A histidine sits on one strand of TolA, a cell envelope integrity protein from Rhizobiaceae. That strand, the loop after it and a neighbouring helix form most of the site for a 65-residue minibinder.

Target sequence: MWPLRGIVLVAASFAMAVTASAETKADRIVKILSATIPSCWAMPAPPEGQKADPFSVSFKLTPDGSVKSRPTAGKEPASDYERMTIESGVRAILRCAPYSALVTSGLPYEDWKDITIHFDPSQTDF

Starting binder: MDVFEEMKEYLRSKGKKVLWLMYPELKSNPENPMVIVKTENDKKPKFFKYEKDKDGNPKFFREIN

Predicted structure:
Amino acid sequence: MWPLRGIVLVAASFAMAVTASAETKADRIVKILSATIPSCWAMPAPPEGQKADPFSVSFKLTPDGSVKSRPTAGKEPASDYERMTIESGVRAILRCAPYSALVTSGLPYEDWKDITIHFDPSQTDF
Amino acid sequence: MDVFEEMKEYLRSKGKKVLWLMYPELKSNPENPMVIVKTENDKKPKFFKYEKDKDGNPKFFREIN
């Protein structure tokens, strides 16, 4: 008769709990946005020797994931290239709507209804 | 120094060229310490958590899945 007792033991599954505790609701929301918005962002190629500075765009969502009104840029552009780049960020936010992955996530609407995206389009030289 | 500049310096020390960075900020949790980066040689963006040191500077970047 061979006892199955030694097979046990479930103690091996203990390690999985550590992974689950590392991700918050905010982390999940940020990951959804970060997986979604870049796919809609057509960053304008910089003219020779030019870079755009970091900028932000703020927007509000409805419960169905639609954008409530035109997203608002956090700065005035200093050049035509910067204007084009800021507008490309605005278009990316609009182009990716509706944000269905947020709607279906089960995450609280109050947690994702007001968003600011900070963009840094400046590439490093090395 | 802001998080974008600290992240670029961290990645430069790893020999990575940054194409862009992004930080979604939630009004409900504006201090979520995460930054997303696209580098030239990696096909997908990478996600990093960080902590602030005692001077308030973003440090201790670690990649998450």
């Amino acid at each position: 008769m061979w006892p199955l007792r030694g097979i046990v033991l479930v103690a091996a599954s203990f390690a999985m709990a550590v992974t689950a505790s590392a991700e918050t609701k905010a982390d999940r929301i940020v990951k959804i946005l970060s997986a979604t918005i870049p796919s809609c962002w057509a960053m304008p190629a910089p003219p020779e020797g030019q870079k755009a500075d970091p900028f932000s765009v703020s927007f509000k969502l409805t419960p169905d994931g639609s954008v409530k009104s035109r997203p608002t840029a956090g700065k005035e552009p200093a050049s035509d290239y910067e204007r084009m780049t800021i507008e490309s960020g605005v278009r990316a936010i609009l182009r990716c709507a509706p944000y269905s992955a947020l709607v279906t996530s089960g995450l609280p609407y109050e947690d994702w209804k007001d968003i600011t995206i900070h963009f840094d389009p400046s590439q490093t030289d090395f | 120094m802001d998080v974008f500049e600290e992240m670029k310096e961290y990645l430069r020390s790893k020999g990575k060229k940054v194409l862009w960075l992004m930080y979604p900020e939630l009004k409900s949790n504006p201090e979520n310490p995460m930054v997303i980066v696209k580098t030239e040689n990696d096909k997908k963006p990478k996600f990093f958590k960080y902590e602030k040191d005692k001077d308030g500077n973003p440090k201790f970047f670690r990649e998450i899945n």

All structures and effects on binding here come from computational prediction, not laboratory measurement. Each step mutates the running best, which begins as the starting binder.

## Step 1: F4L

Problem: Binder F4, in the first helix, rests against target H118, F119 and D120. Does F4L undermine what the running best already does well?

Solution: Yes, it undermines predicted binding and is discarded. L4 reaches only D120, suggesting that the larger aromatic ring is needed to cover this stretch of strand.

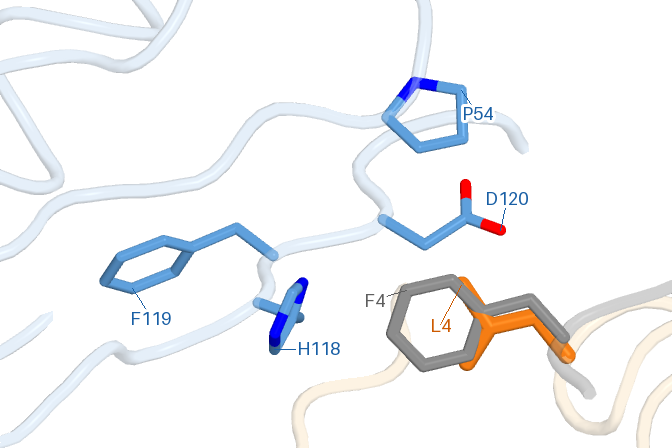
F4L, with the old side chain gray, the new one orange, and target P54, H118, F119 and D120 blue. Throughout, dashed lines are the polar contacts of just the one model drawn; the discussion ignores those that don't recur across predictions.

## Step 2: F4M, E25N, L26R

Problem: Binder F4 covers target H118 to D120, E25 hydrogen-bonds to target T116 and H118, and L26 nestles against target A26, I29 and V30. Is it true that F4M, E25N and L26R would leave binding unaffected?

Solution: No, predicted binding drops sharply, and none is kept. The binder cannot be placed reliably, so no contacts explain the loss. Arginine may suit the nonpolar patch poorly, but no mutation is isolated.

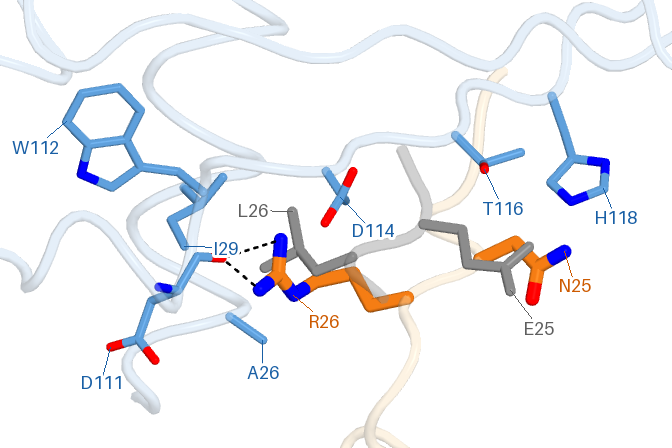
L26R and E25N with target A26, I29, T116 and H118.

## Step 3: K8E, Y23N, I36A

Problem: Binder K8 forms a salt bridge with target D120 and also meets S122 and T124. Binder Y23 pairs with target H118, and I36 touches target S34. What happens to binding with K8E, Y23N and I36A?

Solution: It likely goes down, so the running best stands. N23 retains the backbone pairing, A36 hardly reaches S34, and E8 puts negative charge beside D120. Repulsion plausibly contributes, though the effects cannot be separated.

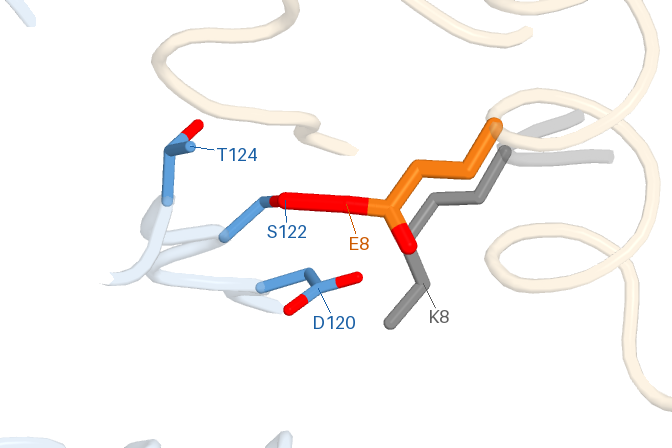
K8E with target D120, S122 and T124.

## Step 4: L21F

Problem: Binder L21, in the first strand, lies against target D120 and shares a backbone hydrogen bond with it. Quick check on L21F: gain, loss, or wash?

Solution: A predicted loss, so leucine stays. F21 makes the same contacts, which leaves the result unexplained.

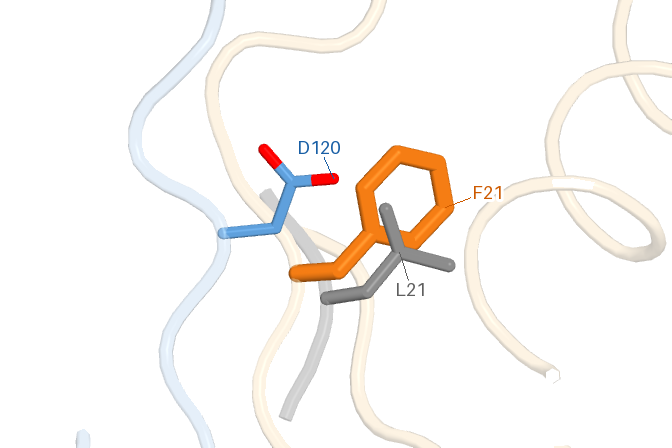
L21F with target D120.

## Step 5: N65D

Problem: The binder's last residue, N65, hydrogen-bonds through its backbone to target K31. Does N65D tighten or loosen the modelled complex?

Solution: Neither; modelled binding is about the same, and N65 stays. D65 only grazes K31, so the added charge apparently finds no firm partner.

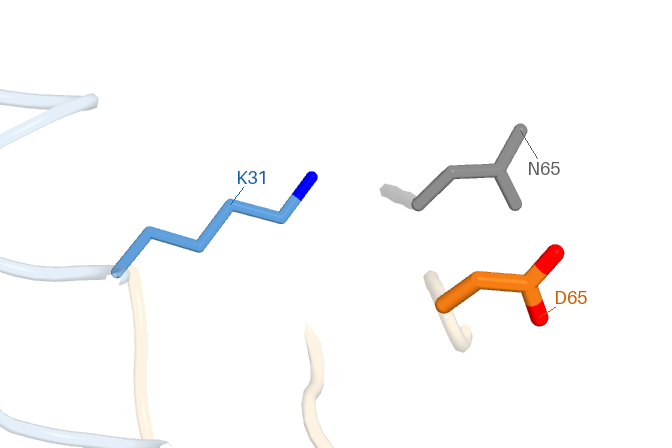
N65D with target K31.

## Step 6: M34I

Problem: Binder M34, in the second strand, leans on D27 and V30 of the target helix. In which direction does M34I shift affinity?

Solution: Neither; affinity is likely unchanged, and methionine stays. I34 touches target V30 and K31, seemingly an even trade.

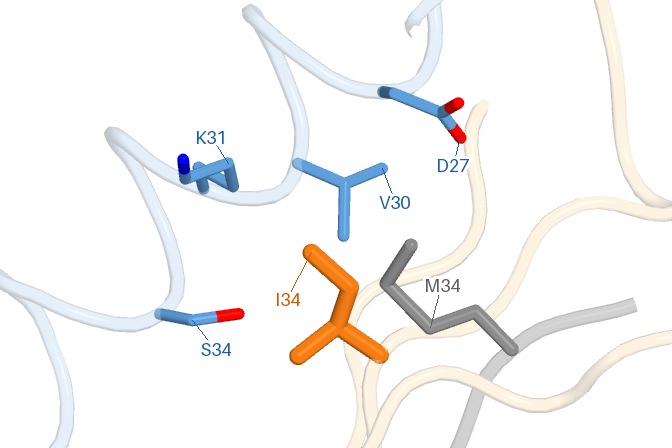
M34I with target D27, V30, K31 and S34.

## Step 7: E5D

Problem: Binder E5, in the first helix, sits near the like charge of target D120. Does E5D undermine the running best?

Solution: No, it keeps pace in the prediction, but is not adopted. The shorter D5 has no lasting target contact, which suggests the original repulsion costs little.

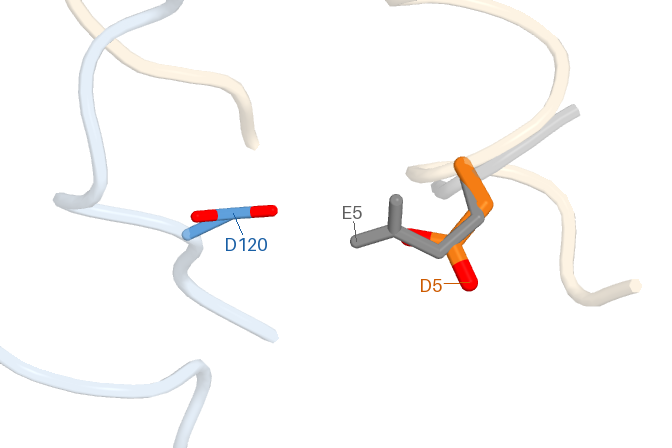
E5D with target D120.

## Step 8: E25T

Problem: Binder E25, in the first strand, lies on target T116, pairs with its backbone and hydrogen-bonds to H118. Is it true that E25T would leave binding unaffected?

Solution: No, predicted binding rises, and this becomes the running best. T25 keeps both bonds and now rests against H118. Elsewhere, binder K17 meets target F126, and binder F47 meets target A35. Threonine's branched side chain favors strands and may steady the pairing.

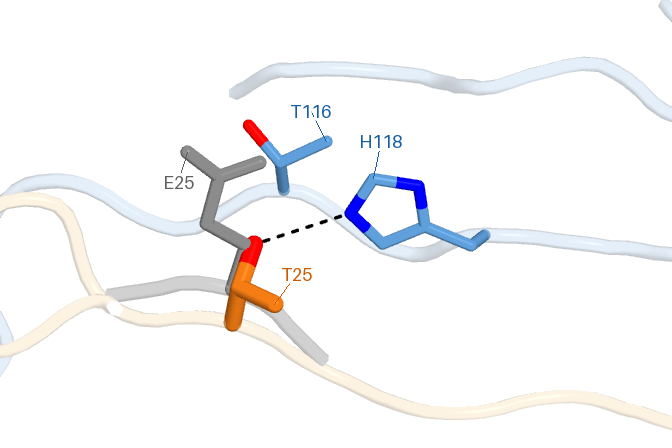
E25T with target T116 and H118.

## Step 9: K27I, N29M, F47W

Problem: In a binder loop, K27 pairs with the backbone of target D114 and N29 touches target A26. Binder F47, in the third strand, covers target S34 and A35. What happens to binding with K27I, N29M and F47W?

Solution: It likely stays put, and none is carried forward. I27 loses the backbone bond and M29 scarcely reaches A26, while W47 hydrogen-bonds to the S34 backbone and binder P30 settles onto the target helix. Gains and losses may cancel.

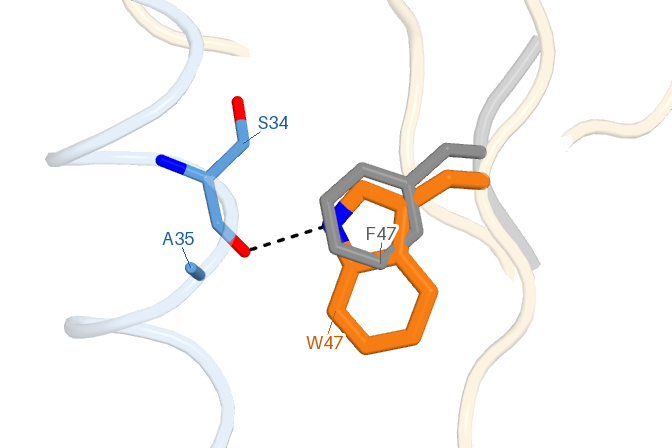
F47W with target S34 and A35.

## Step 10: F4Q, E5Q, L19P

Problem: Binder F4 now covers target P54 as well as H118 to D120, E5 lies near D120, and L19 skims target M43 and P121 to Q123. Are F4Q, E5Q and L19P a gain, a loss, or a wash?

Solution: A large predicted loss, and all are discarded. Q4 touches only D120, Q5 has no stable partner, and P19 remains peripheral. Losing the ring probably hurts, as in step 1, and proline may also distort the first strand.

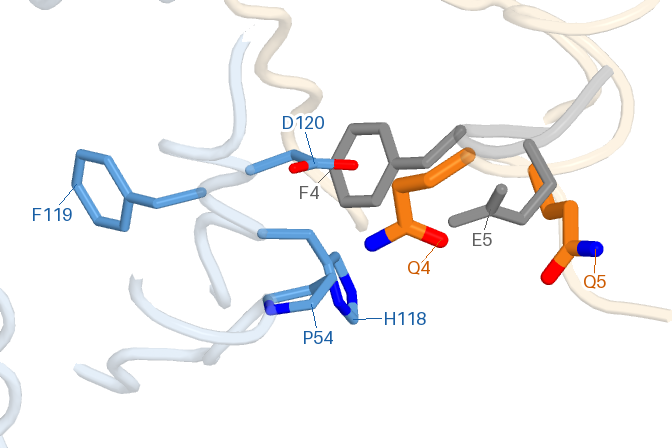
F4Q and E5Q with target P54, H118, F119 and D120.

## Step 11: E6Q, T25E, P58I

Problem: Binder T25 engages target T116 and H118, while E6 in the first helix and P58 in the fifth strand make no persistent target contact. Do E6Q, T25E and P58I tighten or loosen the complex?

Solution: They loosen the modelled complex and are dropped. Q6 and I58 stay off the target, and E25 shifts its packing from H118 back to T116. This reverses step 8, making T25E the likeliest cause.

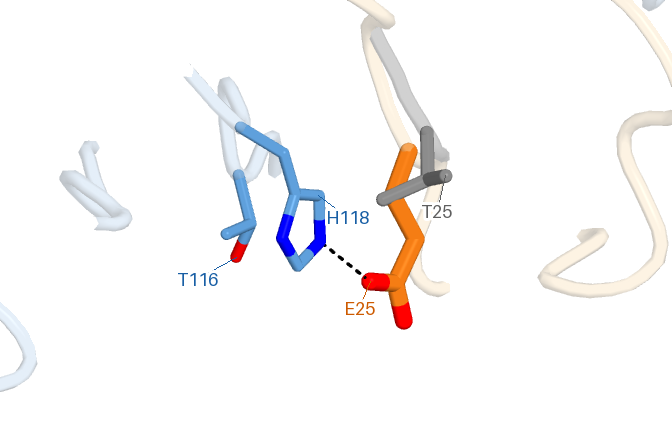
T25E with target T116 and H118.

## Step 12: M34V

Problem: In the running best, binder M34 touches target V30 and K31. Which way does M34V shift affinity?

Solution: Downward; affinity likely drops, and the running best stands. V34 reaches only V30, and distant contacts with target S122, T124 and F126 thin out. Since isoleucine is tolerated, valine's smaller size is a likelier cause than its branching.

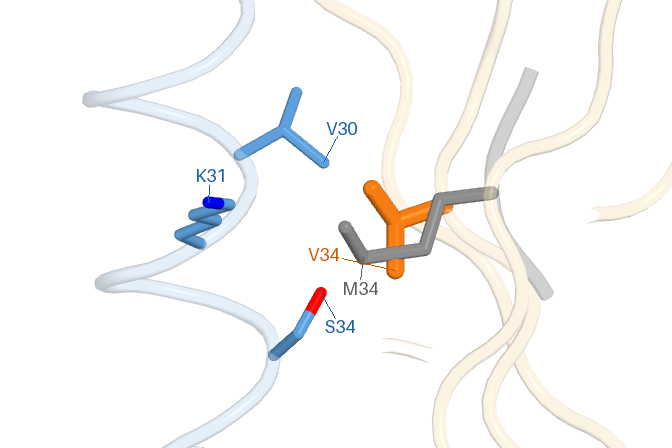
M34V with target V30, K31 and S34.

## Step 13: P33K, M34V, F47L

Problem: Binder loop residue P33 has no regular target partner, M34 touches target V30 and K31, and F47 covers target S34 and A35. Do P33K, M34V and F47L undermine the running best?

Solution: No, they are predicted to build on it, and all three are carried forward. K33 forms a salt bridge with target D27 as binder K49 loses its own. V34 touches V30, L47 touches S34, and binder P45 gains target P38. Because M34V alone is unfavorable, the benefit presumably depends on one or both companions, perhaps through a better-placed salt bridge.

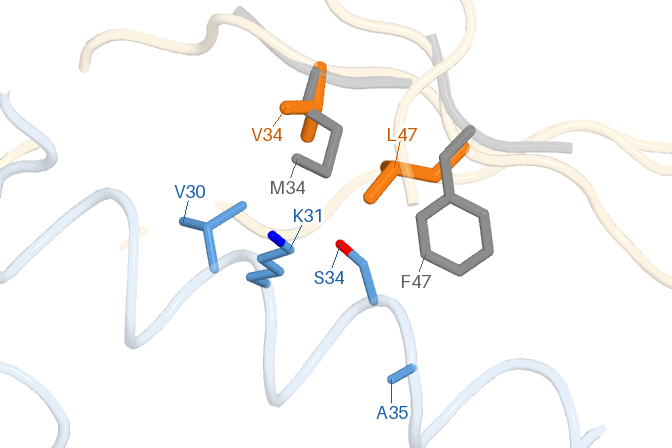
M34V and F47L with target V30, K31, S34 and A35.

## Step 14: F4V, K17R, N65R

Problem: Binder F4 covers target P54 and H118 to D120. In the binder's loops, K17 rests on target F126 and N65 brushes target K31. Is it true that F4V, K17R and N65R would leave binding unaffected?

Solution: No, predicted binding falls steeply, and none is kept. V4 retains only D120 and R65 has no steady partner, although R17 adds hydrogen bonds to target Q123 and T124. The missing ring is again a suspect, though not isolated here.

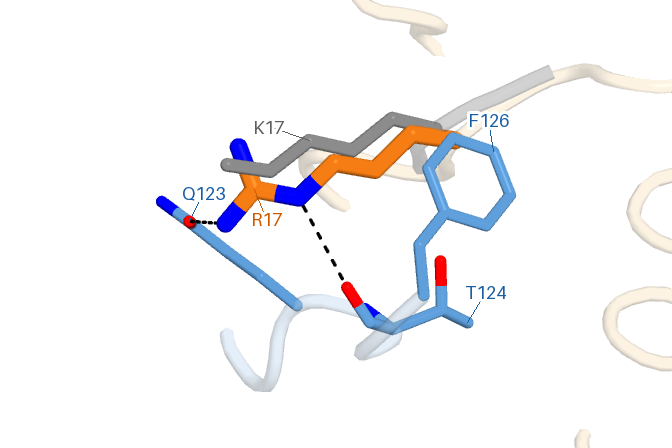
K17R with target Q123, T124 and F126.

## Step 15: P24R

Problem: Binder P24, in the first strand, tucks against target V30 and L33. What happens to binding in the P24R variant?

Solution: It likely goes far down, so proline stays. R24 keeps those neighbours, reaches target I117 and hydrogen-bonds to target S34, but binder L26 loses V30 and binder P45 loses target P38. A long, charged side chain probably crowds this nonpolar spot.

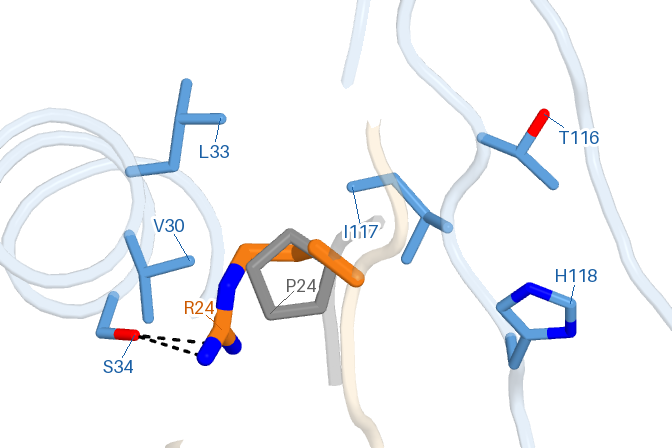
P24R with target V30, L33, S34 and I117.

## Step 16: V18Q, L19N, L21A

Problem: Binder V18 and L21 lie against target T124 and D120 and pair with their backbones, while L19 skims target M43 and P121 to Q123. Quick check on V18Q, L19N and L21A: gain, loss, or wash?

Solution: A predicted wash, so the running best stands. Q18 adds hydrogen bonds to target D120 and S122, N19 stays marginal, and A21 no longer rests on D120. Both backbone pairings survive and may matter more than these side chains.

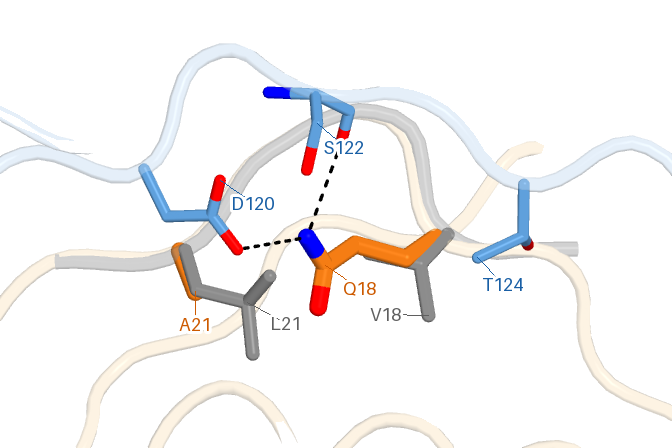
V18Q and L21A with target D120, S122 and T124.

## What this target wants

The overall best comes from step 13, carries E25T, P33K, M34V and F47L, and is predicted to bind far better than the start.

Final binder: MDVFEEMKEYLRSKGKKVLWLMYPTLKSNPENKVVIVKTENDKKPKLFKYEKDKDGNPKFFREIN

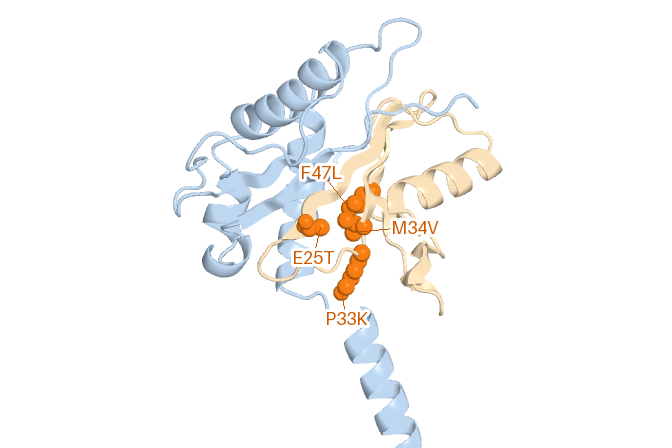
The final complex, with the target pale blue, the binder pale orange and side chains that differ from the start as orange spheres.

The predictions favor a binder that pairs its backbone along the target, with positions 18, 21, 23, 25 and 27 meeting target T124, D120, H118, T116 and D114. Around the histidine, H118, they prefer threonine to glutamate at binder position 25, and phenylalanine at position 4. Every variant lacking that ring fares worse.

Against the target helix, they favor nonpolar side chains such as binder P24 and L26, with the untested W20 and M22 covering target P38 and W41. Lysines at binder positions 8 and 33 complement target D120 and D27, though neither is tested alone. Position 34 accepts methionine or isoleucine, while valine does well only alongside P33K and F47L.

The predictions argue against arginine at binder position 24, phenylalanine at 21 and, less certainly, arginine at 26, an acid at 8 or proline at 19. Extra hydrogen bonds at the rim do not by themselves ensure better predicted binding.